Interviewer: What surface does this nanobody cover on its target, the MPN domain of UPF0758 protein SRU_2338 from Salinibacter ruber?

The target is: QVTCPADVADVYGPLLRDLDKEVFKVVHLNTANVIIGDYTVSEGGLSSSVVEPRGVFEQAILDDAAAVICLHNHPSGNPEPSREDIRITRQLAEAGGTMGIPVHDHLIIAGTKHTSLAERGVI

The starting binder is: EVQLVESGGGLVQPGGSLTLSCAASGSTSSIDFTAWYRQAPGKKRELVAGIFSRGITRYMDSVKGRFTISRDNAKNSVYLQMNSLRAEDTAVYYCAAFIFAPGSISVYWGQGTLVTVSS

Here is the predicted structure of the unmutated complex.
Amino acid sequence: QVTCPADVADVYGPLLRDLDKEVFKVVHLNTANVIIGDYTVSEGGLSSSVVEPRGVFEQAILDDAAAVICLHNHPSGNPEPSREDIRITRQLAEAGGTMGIPVHDHLIIAGTKHTSLAERGVI
Amino acid sequence: EVQLVESGGGLVQPGGSLTLSCAASGSTSSIDFTAWYRQAPGKKRELVAGIFSRGITRYMDSVKGRFTISRDNAKNSVYLQMNSLRAEDTAVYYCAAFIFAPGSISVYWGQGTLVTVSS
């Protein structure tokens, strides 16, 4: 059961922190905020031109998710969000709200650190 | 660019049925998700049902089992079959189409069609 950003980072941090390329994943939650699955949307970059919103939302519906949390890693170890990280987060959160699949957060995994964009007020 | 025209609204008795139609024109092959929303007087607009281009559907709990969304690709149209209508379903119903391009999300809205459920 997910209660804070650290809960997600504890599960996914070890899987992502040592990758040599950026990976964007979506975590699927049920109505009780229990992780019920995840889906890798892209590898190799997170510019707005490579993240497909279709992949985020279609798979969430197929898995019967009530909500999602997005996450990706920064191989550099820098936990600060880029301008494009912020832009795509806002777009995904807005679309998710309109489609009835809330995006609760977007986490950046950088080594043993993480940044929650919801805590930063991005969403 | 996408244009949407809703039709099929009207006055119906409680327990009755209506079918709403959303006809799309323009860049219709690019549409990824089409949905129906409704807005009752004094309330926020809410999602009713949506359908992805691949056929995956989503319904809000209040309409599950009563409403059915479907698509006819040959006519570039999305339909909302509304059965067992209640007074609470009275609203202006809007169609929206979503285009998901890399790095961008565009939403197009129709003008709305009024559904009144009243005895």
């Amino acid at each position: 059961q997910v209660t804070c950003p650290a809960d997600v980072a504890d599960v996914y941090g070890p899987l992502l922190r040592d990758l040599d390329k950026e990976v964007f994943k979506v975590v699927h939650l049920n109505t009780a905020n229990v992780i019920i699955g995840d889906y890798t949307v892209s590898e190799g970059g997170l510019s707005s031109s490579v993240v497909e919103p279709r992949g985020v939302f279609e798979q969430a519906i197929l898995d019967d998710a009530a909500a999602v949390i997005c996450l990706h890693n920064h191989p550099s170890g820098n936990p600060e969000p880029s301008r494009e990280d912020i832009r795509i987060t806002r777009q995904l959160a807005e679309a998710g709200g309109t489609m009835g699949i809330p995006v609760h957060d977007h986490l950046i995994i950088a080594g043993t650190k993480h940044t929650s964009l919801a805590e930063r007020g991005v969403i | 660019e996408v244009q949407l025209v809703e039709s099929g609204g009207g006055l119906v008795q409680p327990g009755g049925s209506l079918t709403l139609s959303c006809a799309a024109s323009g860049s219709t092959s690019s549409i990824d998700f089409t949905a129906w929303y409704r807005q009752a007087p004094g309330k926020k607009r809410e999602l009713v049902a949506g359908i992805f281009s691949r056929g995956i559907t989503r319904y809000m709990d209040s309409v599950k089992g009563r409403f059915t969304i479907s698509r006819d690709n040959a006519k570039n149209s999305v339909y909302l079959q509304m059965n067992s209508l209640r007074a609470e379903d009275t609203a202006v119903y809007y169609c929206a189409a979503f285009i998901f391009a890399p790095g961008s999300i565009s939403v197009y809205w129709g003008q709305g069609t009024l559904v009144t459920v009243s005895s």

Designer: A largely helical patch, where the target's nonpolar Pro53, Phe57, Ile61 and Met99 lie beside its charged Arg54 and Glu58. Numbering is sequential along each chain, without an antibody scheme. The structures and effects here are all model predictions, untested by experiment.

Interviewer: What comes of changing the binder's arginine 58 to lysine and valine 107 to isoleucine?

Designer: Arg58, in CDR2, rests against the target's Ile61 and Ile101 and hydrogen-bonds to its Gly100 backbone; Val107, in CDR3, has no steady partner. Computed binding goes up, making this mutant the incumbent, the design to build on. Lys58 keeps only Ile61, while Ile107 grazes target Ala95 and Thr98. Neither mutation can be credited alone.

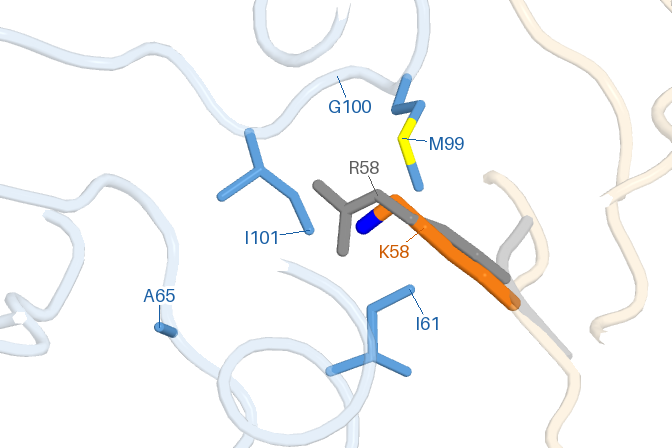
Arginine 58 to lysine near target Ile61, Gly100 and Ile101, with the old side chain gray, the new one orange and target residues blue. Each close-up shows one of several predicted models, with close polar atoms joined by dashes; a bond that most other predictions lack is treated as absent in the text.

Interviewer: And isoleucine 56 to aspartate?

Designer: This CDR2 residue lies against target Glu58 and Leu62. Predicted binding is weaker. Asp56 retains only Leu62, and the binder's Ile105 loses target Leu92. A negative charge beside Glu58 is probably unwelcome.

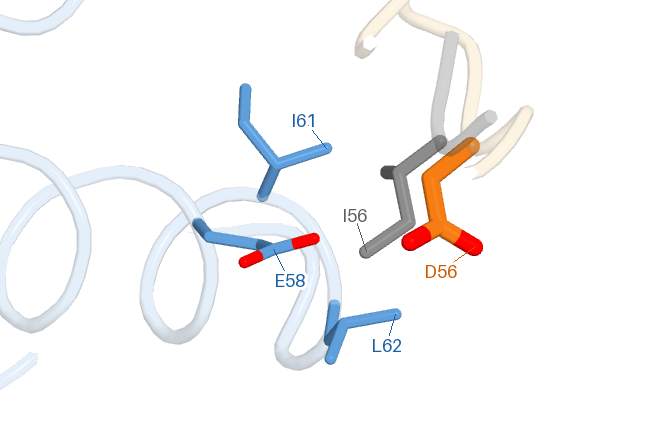
Isoleucine 56 to aspartate, with target Glu58, Ile61 and Leu62.

Interviewer: What about serine 104 to aspartate?

Designer: Ser104, in CDR3, brushes target Pro53, Arg87 and Gln91. Predicted affinity is about unchanged, so serine stays. Aspartate hydrogen-bonds to Gln91, perhaps just repaying the cost of shedding water.

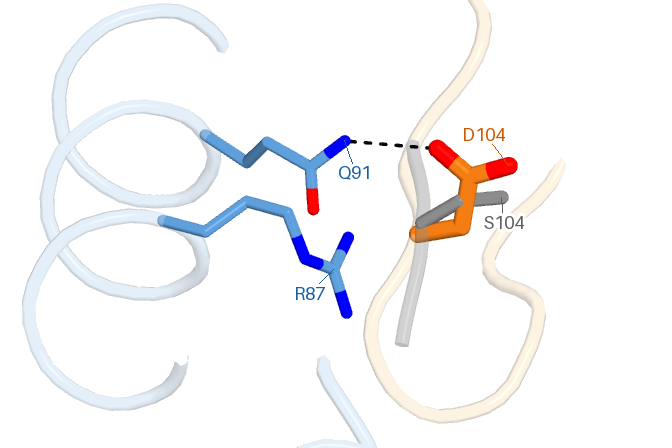
Serine 104 to aspartate, beside target Arg87 and Gln91.

Interviewer: How about proline 102 to tyrosine with isoleucine 107 to asparagine?

Designer: Both make light contact, Pro102 with target Ser49 and Glu52, Ile107 with Ala95 and Thr98. The calculation disfavors the pair. Tyr102 meets Glu52, Asn107 meets Thr98, and the binder shifts. Its Tyr37 moves a hydrogen bond from the backbone of target Thr98 to that of Met99, and its Phe52 loses target Phe57 and Met99. Either mutation could be responsible.

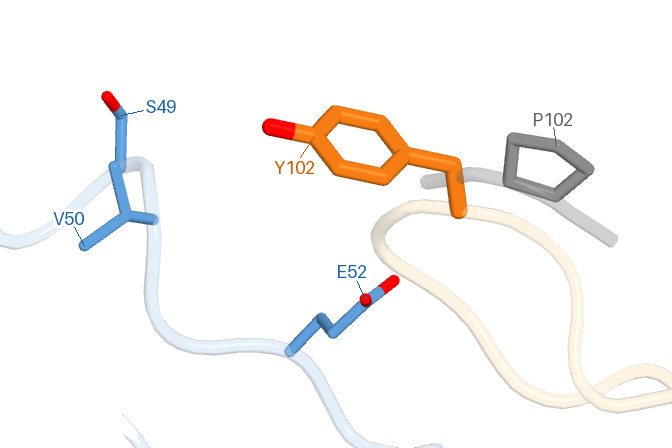
Proline 102 to tyrosine near target Ser49, Val50 and Glu52, with the old binder laid onto the new pose.

Interviewer: And proline 102 to asparagine, alone?

Designer: Again this replaces faint contact with target Ser49 and Glu52. Computed binding goes down. Asn102 finds no lasting partner. Since proline touches so little, its value may lie in stiffening the loop.

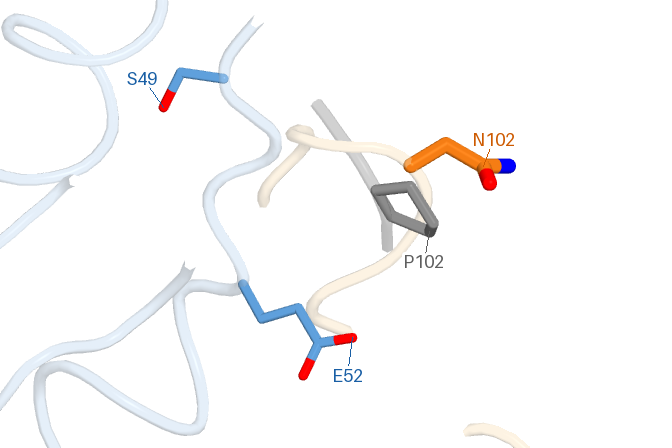
Proline 102 to asparagine, with target Ser49 and Glu52.

Interviewer: What does glycine 103 to serine do?

Designer: The Gly103 backbone hydrogen-bonds to target Arg87. Predicted binding holds level, and glycine remains. Serine keeps that bond and adds hydrogen bonding to the target's Val51 backbone; the contacts don't explain why this brings no gain.

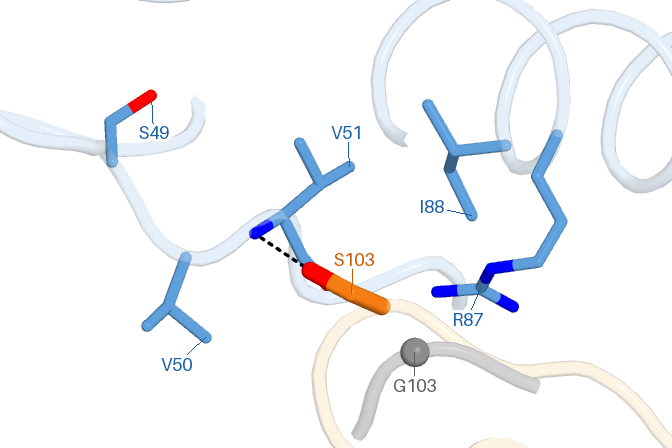
Glycine 103 to serine, near target Val51 and Arg87.

Interviewer: Serine 104 to glycine?

Designer: Serine only skims target Pro53, Arg87 and Gln91. The mutant is a poorer predicted binder. Gly104 just reaches Gln91, and the neighboring binder Ile105 loses target Leu92. Glycine's extra backbone freedom may loosen the loop.

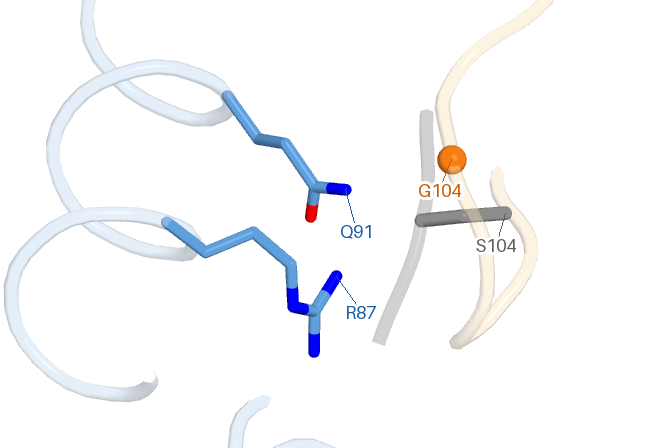
Serine 104 to glycine, with target Arg87 and Gln91.

Interviewer: What about the binder's arginine 54 to serine?

Designer: This CDR2 arginine forms a salt bridge with target Glu58 in the starting design, but hardly reaches it in the incumbent. Predicted affinity increases, and the mutation is carried forward. Ser54 hydrogen-bonds to Glu58, while the target's own Arg54 gains packing from binder Asp32 and a hydrogen bond from binder Ser53. Removing a long, positive side chain near that target arginine plausibly lets the loops settle closer.

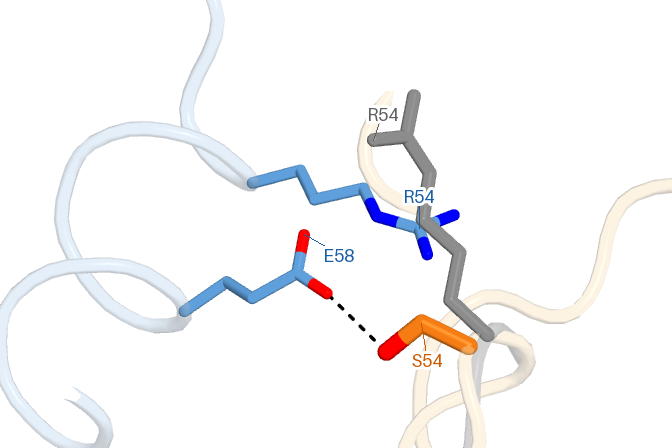
Binder arginine 54 to serine, with target Arg54 and Glu58.

Interviewer: How does serine 104 to aspartate fare in this background?

Designer: Serine now lightly touches target Pro53, Arg87, Ile88 and Gln91. Computed binding is again about the same, so the incumbent stands. The hydrogen bond to Gln91 reappears, apparently worth little overall.

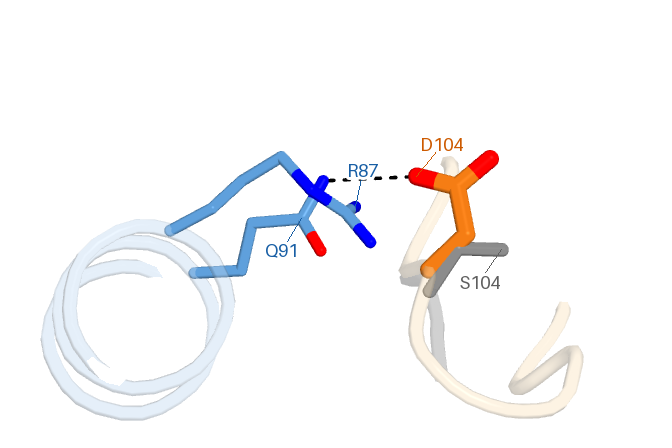
Serine 104 to aspartate, next to target Arg87 and Gln91.

Interviewer: And aspartate 32 to valine?

Designer: Asp32, in CDR1, lies against target Arg54 and forms a salt bridge with it. Predicted binding is far weaker. Valine still touches the arginine but cannot pair with its charge, which is probably the main cost. Binder Gly103 and Trp109 also lose their contacts with target Val51 and Thr98, and new packing elsewhere does not compensate.

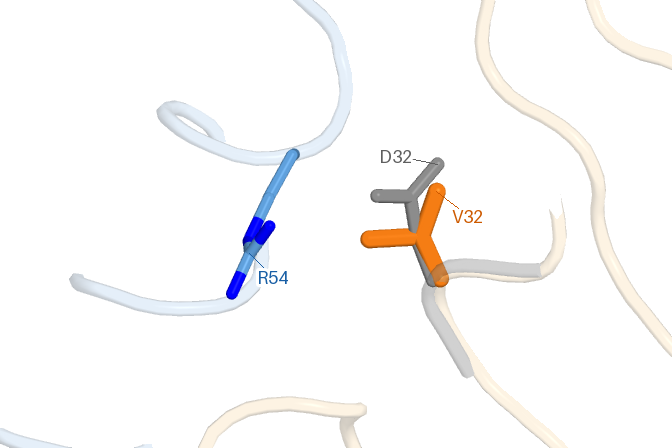
Aspartate 32 to valine, with target Arg54.

Interviewer: Isoleucine 105 to valine?

Designer: Ile105 sits against target Pro53, Gln91, Leu92 and Ala95. The calculation has no real preference, so isoleucine stays. Valine keeps Pro53 and Ala95, suggesting that these supply the useful packing.

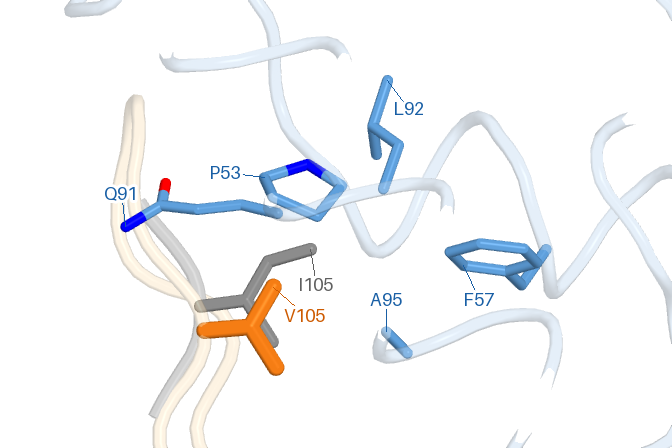
Isoleucine 105 to valine, among target Pro53, Gln91, Leu92 and Ala95.

Interviewer: What about isoleucine 56 to valine?

Designer: Ile56 contacts target Glu58 and Leu62. Predicted affinity hardly moves, and the incumbent remains. Valine keeps both and reaches target Ile61. Given the aspartate result, nonpolar character seems to matter more here than exact size.

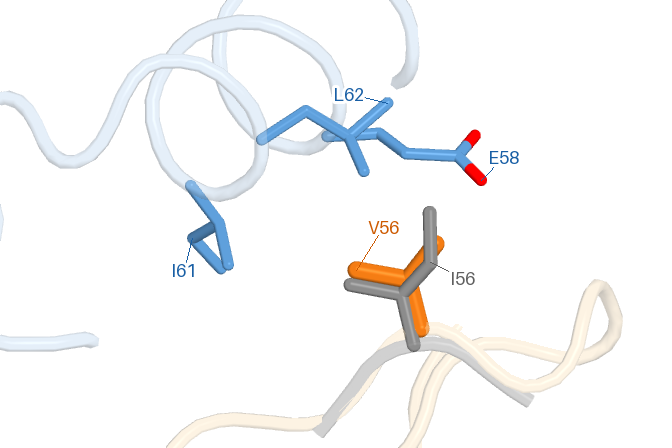
Isoleucine 56 to valine, with target Glu58, Ile61 and Leu62.

Interviewer: And phenylalanine 100 to aspartate?

Designer: This CDR3 ring nestles among target Pro53, Arg54, Phe57 and Met99. Computed binding goes down sharply. The mutant cannot be placed reliably, so its contacts are unknown. A small, charged group presumably suits this mostly nonpolar site badly.

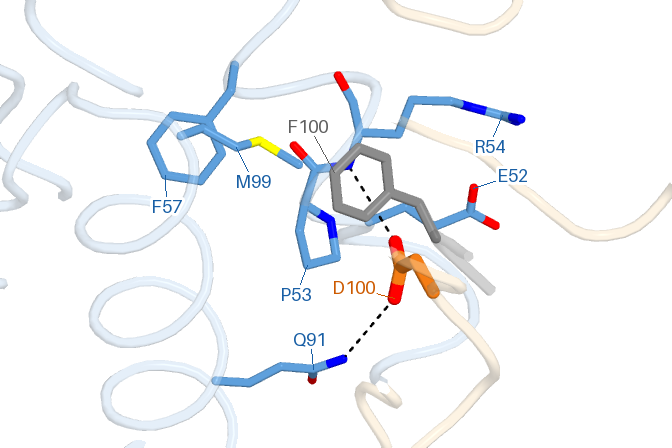
Phenylalanine 100 to aspartate, with target Pro53, Arg54, Phe57 and Met99.

Interviewer: Phenylalanine 98 to leucine?

Designer: Phe98 covers target Thr98 and Met99. Predicted affinity decreases. Leucine holds only Thr98, and despite some gains elsewhere, binder Gly103 loses its hydrogen bonds to target Val51 and Arg87. The ring's reach may help seat all of CDR3.

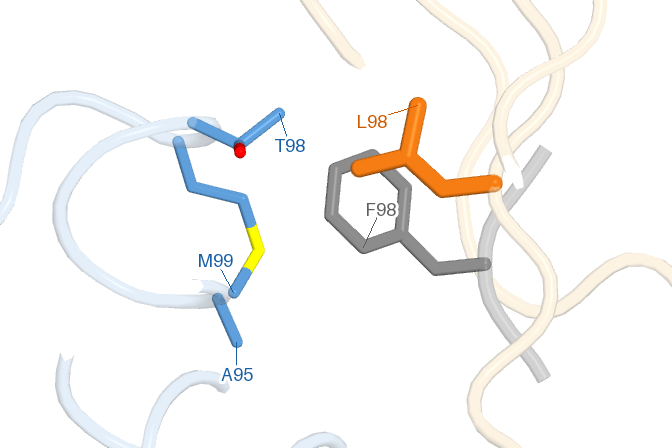
Phenylalanine 98 to leucine, near target Ala95, Thr98 and Met99.

Interviewer: What does phenylalanine 100 to tryptophan do?

Designer: The original ring touches target Pro53, Arg54, Phe57 and Met99. This is a far poorer predicted binder. Tryptophan trades Phe57 for target Ala95, binder Phe98 loses Met99, and binder Gly103 again loses its bonds to Val51 and Arg87. The larger ring probably displaces the loop, so shape seems to count alongside hydrophobicity.

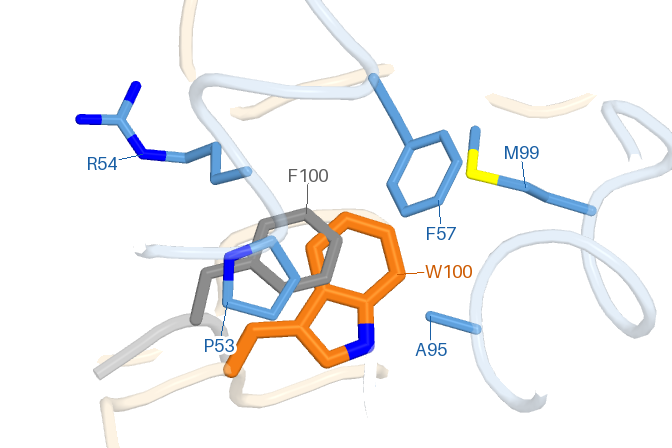
Phenylalanine 100 to tryptophan, among target Pro53, Phe57, Ala95 and Met99.

Interviewer: How about glycine 103 to glutamate with isoleucine 105 to valine?

Designer: Gly103 bonds through its backbone to target Val51 and Arg87; Ile105 meets target Pro53, Gln91, Leu92 and Ala95. Predicted binding is essentially unchanged, and neither mutation is kept. Glu103 lies against target Val50 and Val51, bonding to the latter but losing Arg87. Val105 retains Pro53 and Ala95, and its backbone bonds to Gln91. Gains and losses may cancel.

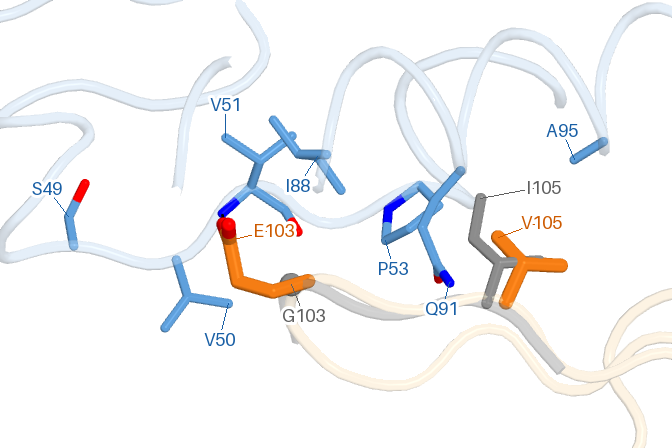
Glycine 103 to glutamate and isoleucine 105 to valine, with target Val50, Val51, Pro53, Gln91 and Ala95.

Interviewer: And serine 53 to threonine?

Designer: Ser53, in CDR2, hydrogen-bonds to target Arg54. The mutant is favored by the calculation and becomes the incumbent. Threonine makes the same bond, so the contacts don't explain the gain; its branched side chain might hold the hydroxyl steadier.

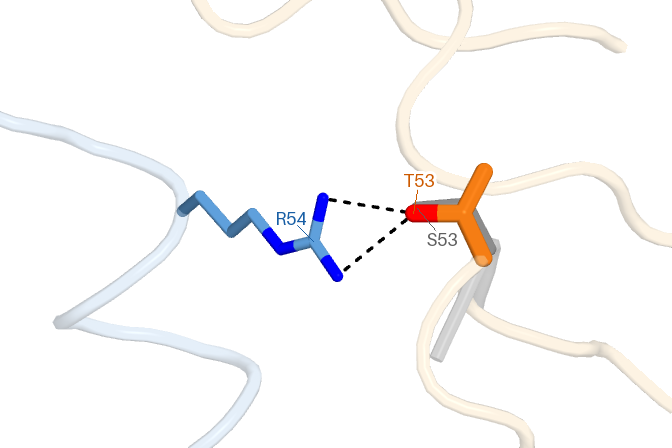
Serine 53 to threonine, beside target Arg54.

Interviewer: What about serine 104 to valine?

Designer: Here serine grazes target Pro53, Ile88 and Gln91. Computed binding stays level, so serine is retained. Valine only brushes Gln91, while binder Leu47 picks up target Met99. Position 104 seems tolerant, with glycine the exception among those tried.

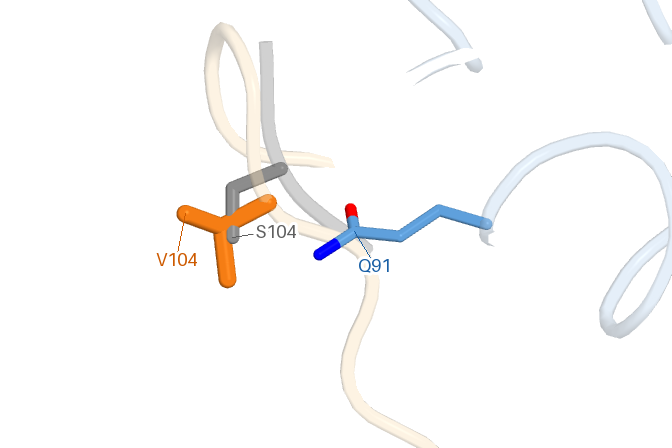
Serine 104 to valine, with target Gln91.

Interviewer: Which design comes out best overall?

Designer: The one combining arginine 58 to lysine, valine 107 to isoleucine, arginine 54 to serine and serine 53 to threonine. Its predicted binding is far stronger than the starting design's, though confidence in the modelled interface is moderate.

Its sequence is: EVQLVESGGGLVQPGGSLTLSCAASGSTSSIDFTAWYRQAPGKKRELVAGIFTSGITKYMDSVKGRFTISRDNAKNSVYLQMNSLRAEDTAVYYCAAFIFAPGSISIYWGQGTLVTVSS

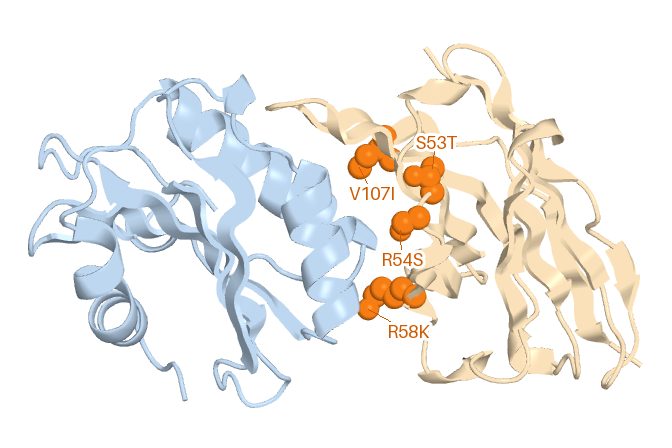
The whole final complex, with the target pale blue, the binder pale orange and side chains that differ from the start as orange spheres.

Interviewer: So what does this target want from a binder?

Designer: The predictions favor a nonpolar center with polar partners alongside. Phenylalanines at binder positions 98 and 100 cover the surface around target Met99, joined by binder Phe33, Tyr37 and Phe52, which go unvaried. The target's Arg54 is best served by aspartate at binder position 32 and threonine at 53, and its Glu58 by serine at 54. Isoleucine or valine suits binder positions 56 and 105. In CDR3, proline is preferred at 102, and the backbone at 103 supplies hydrogen bonds.

The predictions disfavor removing the charge at binder position 32, aspartate at 56 or 100, a larger ring at 100, leucine at 98 and glycine at 104. Extra hydrogen bonds from 103 or 104 bring no clear computed gain.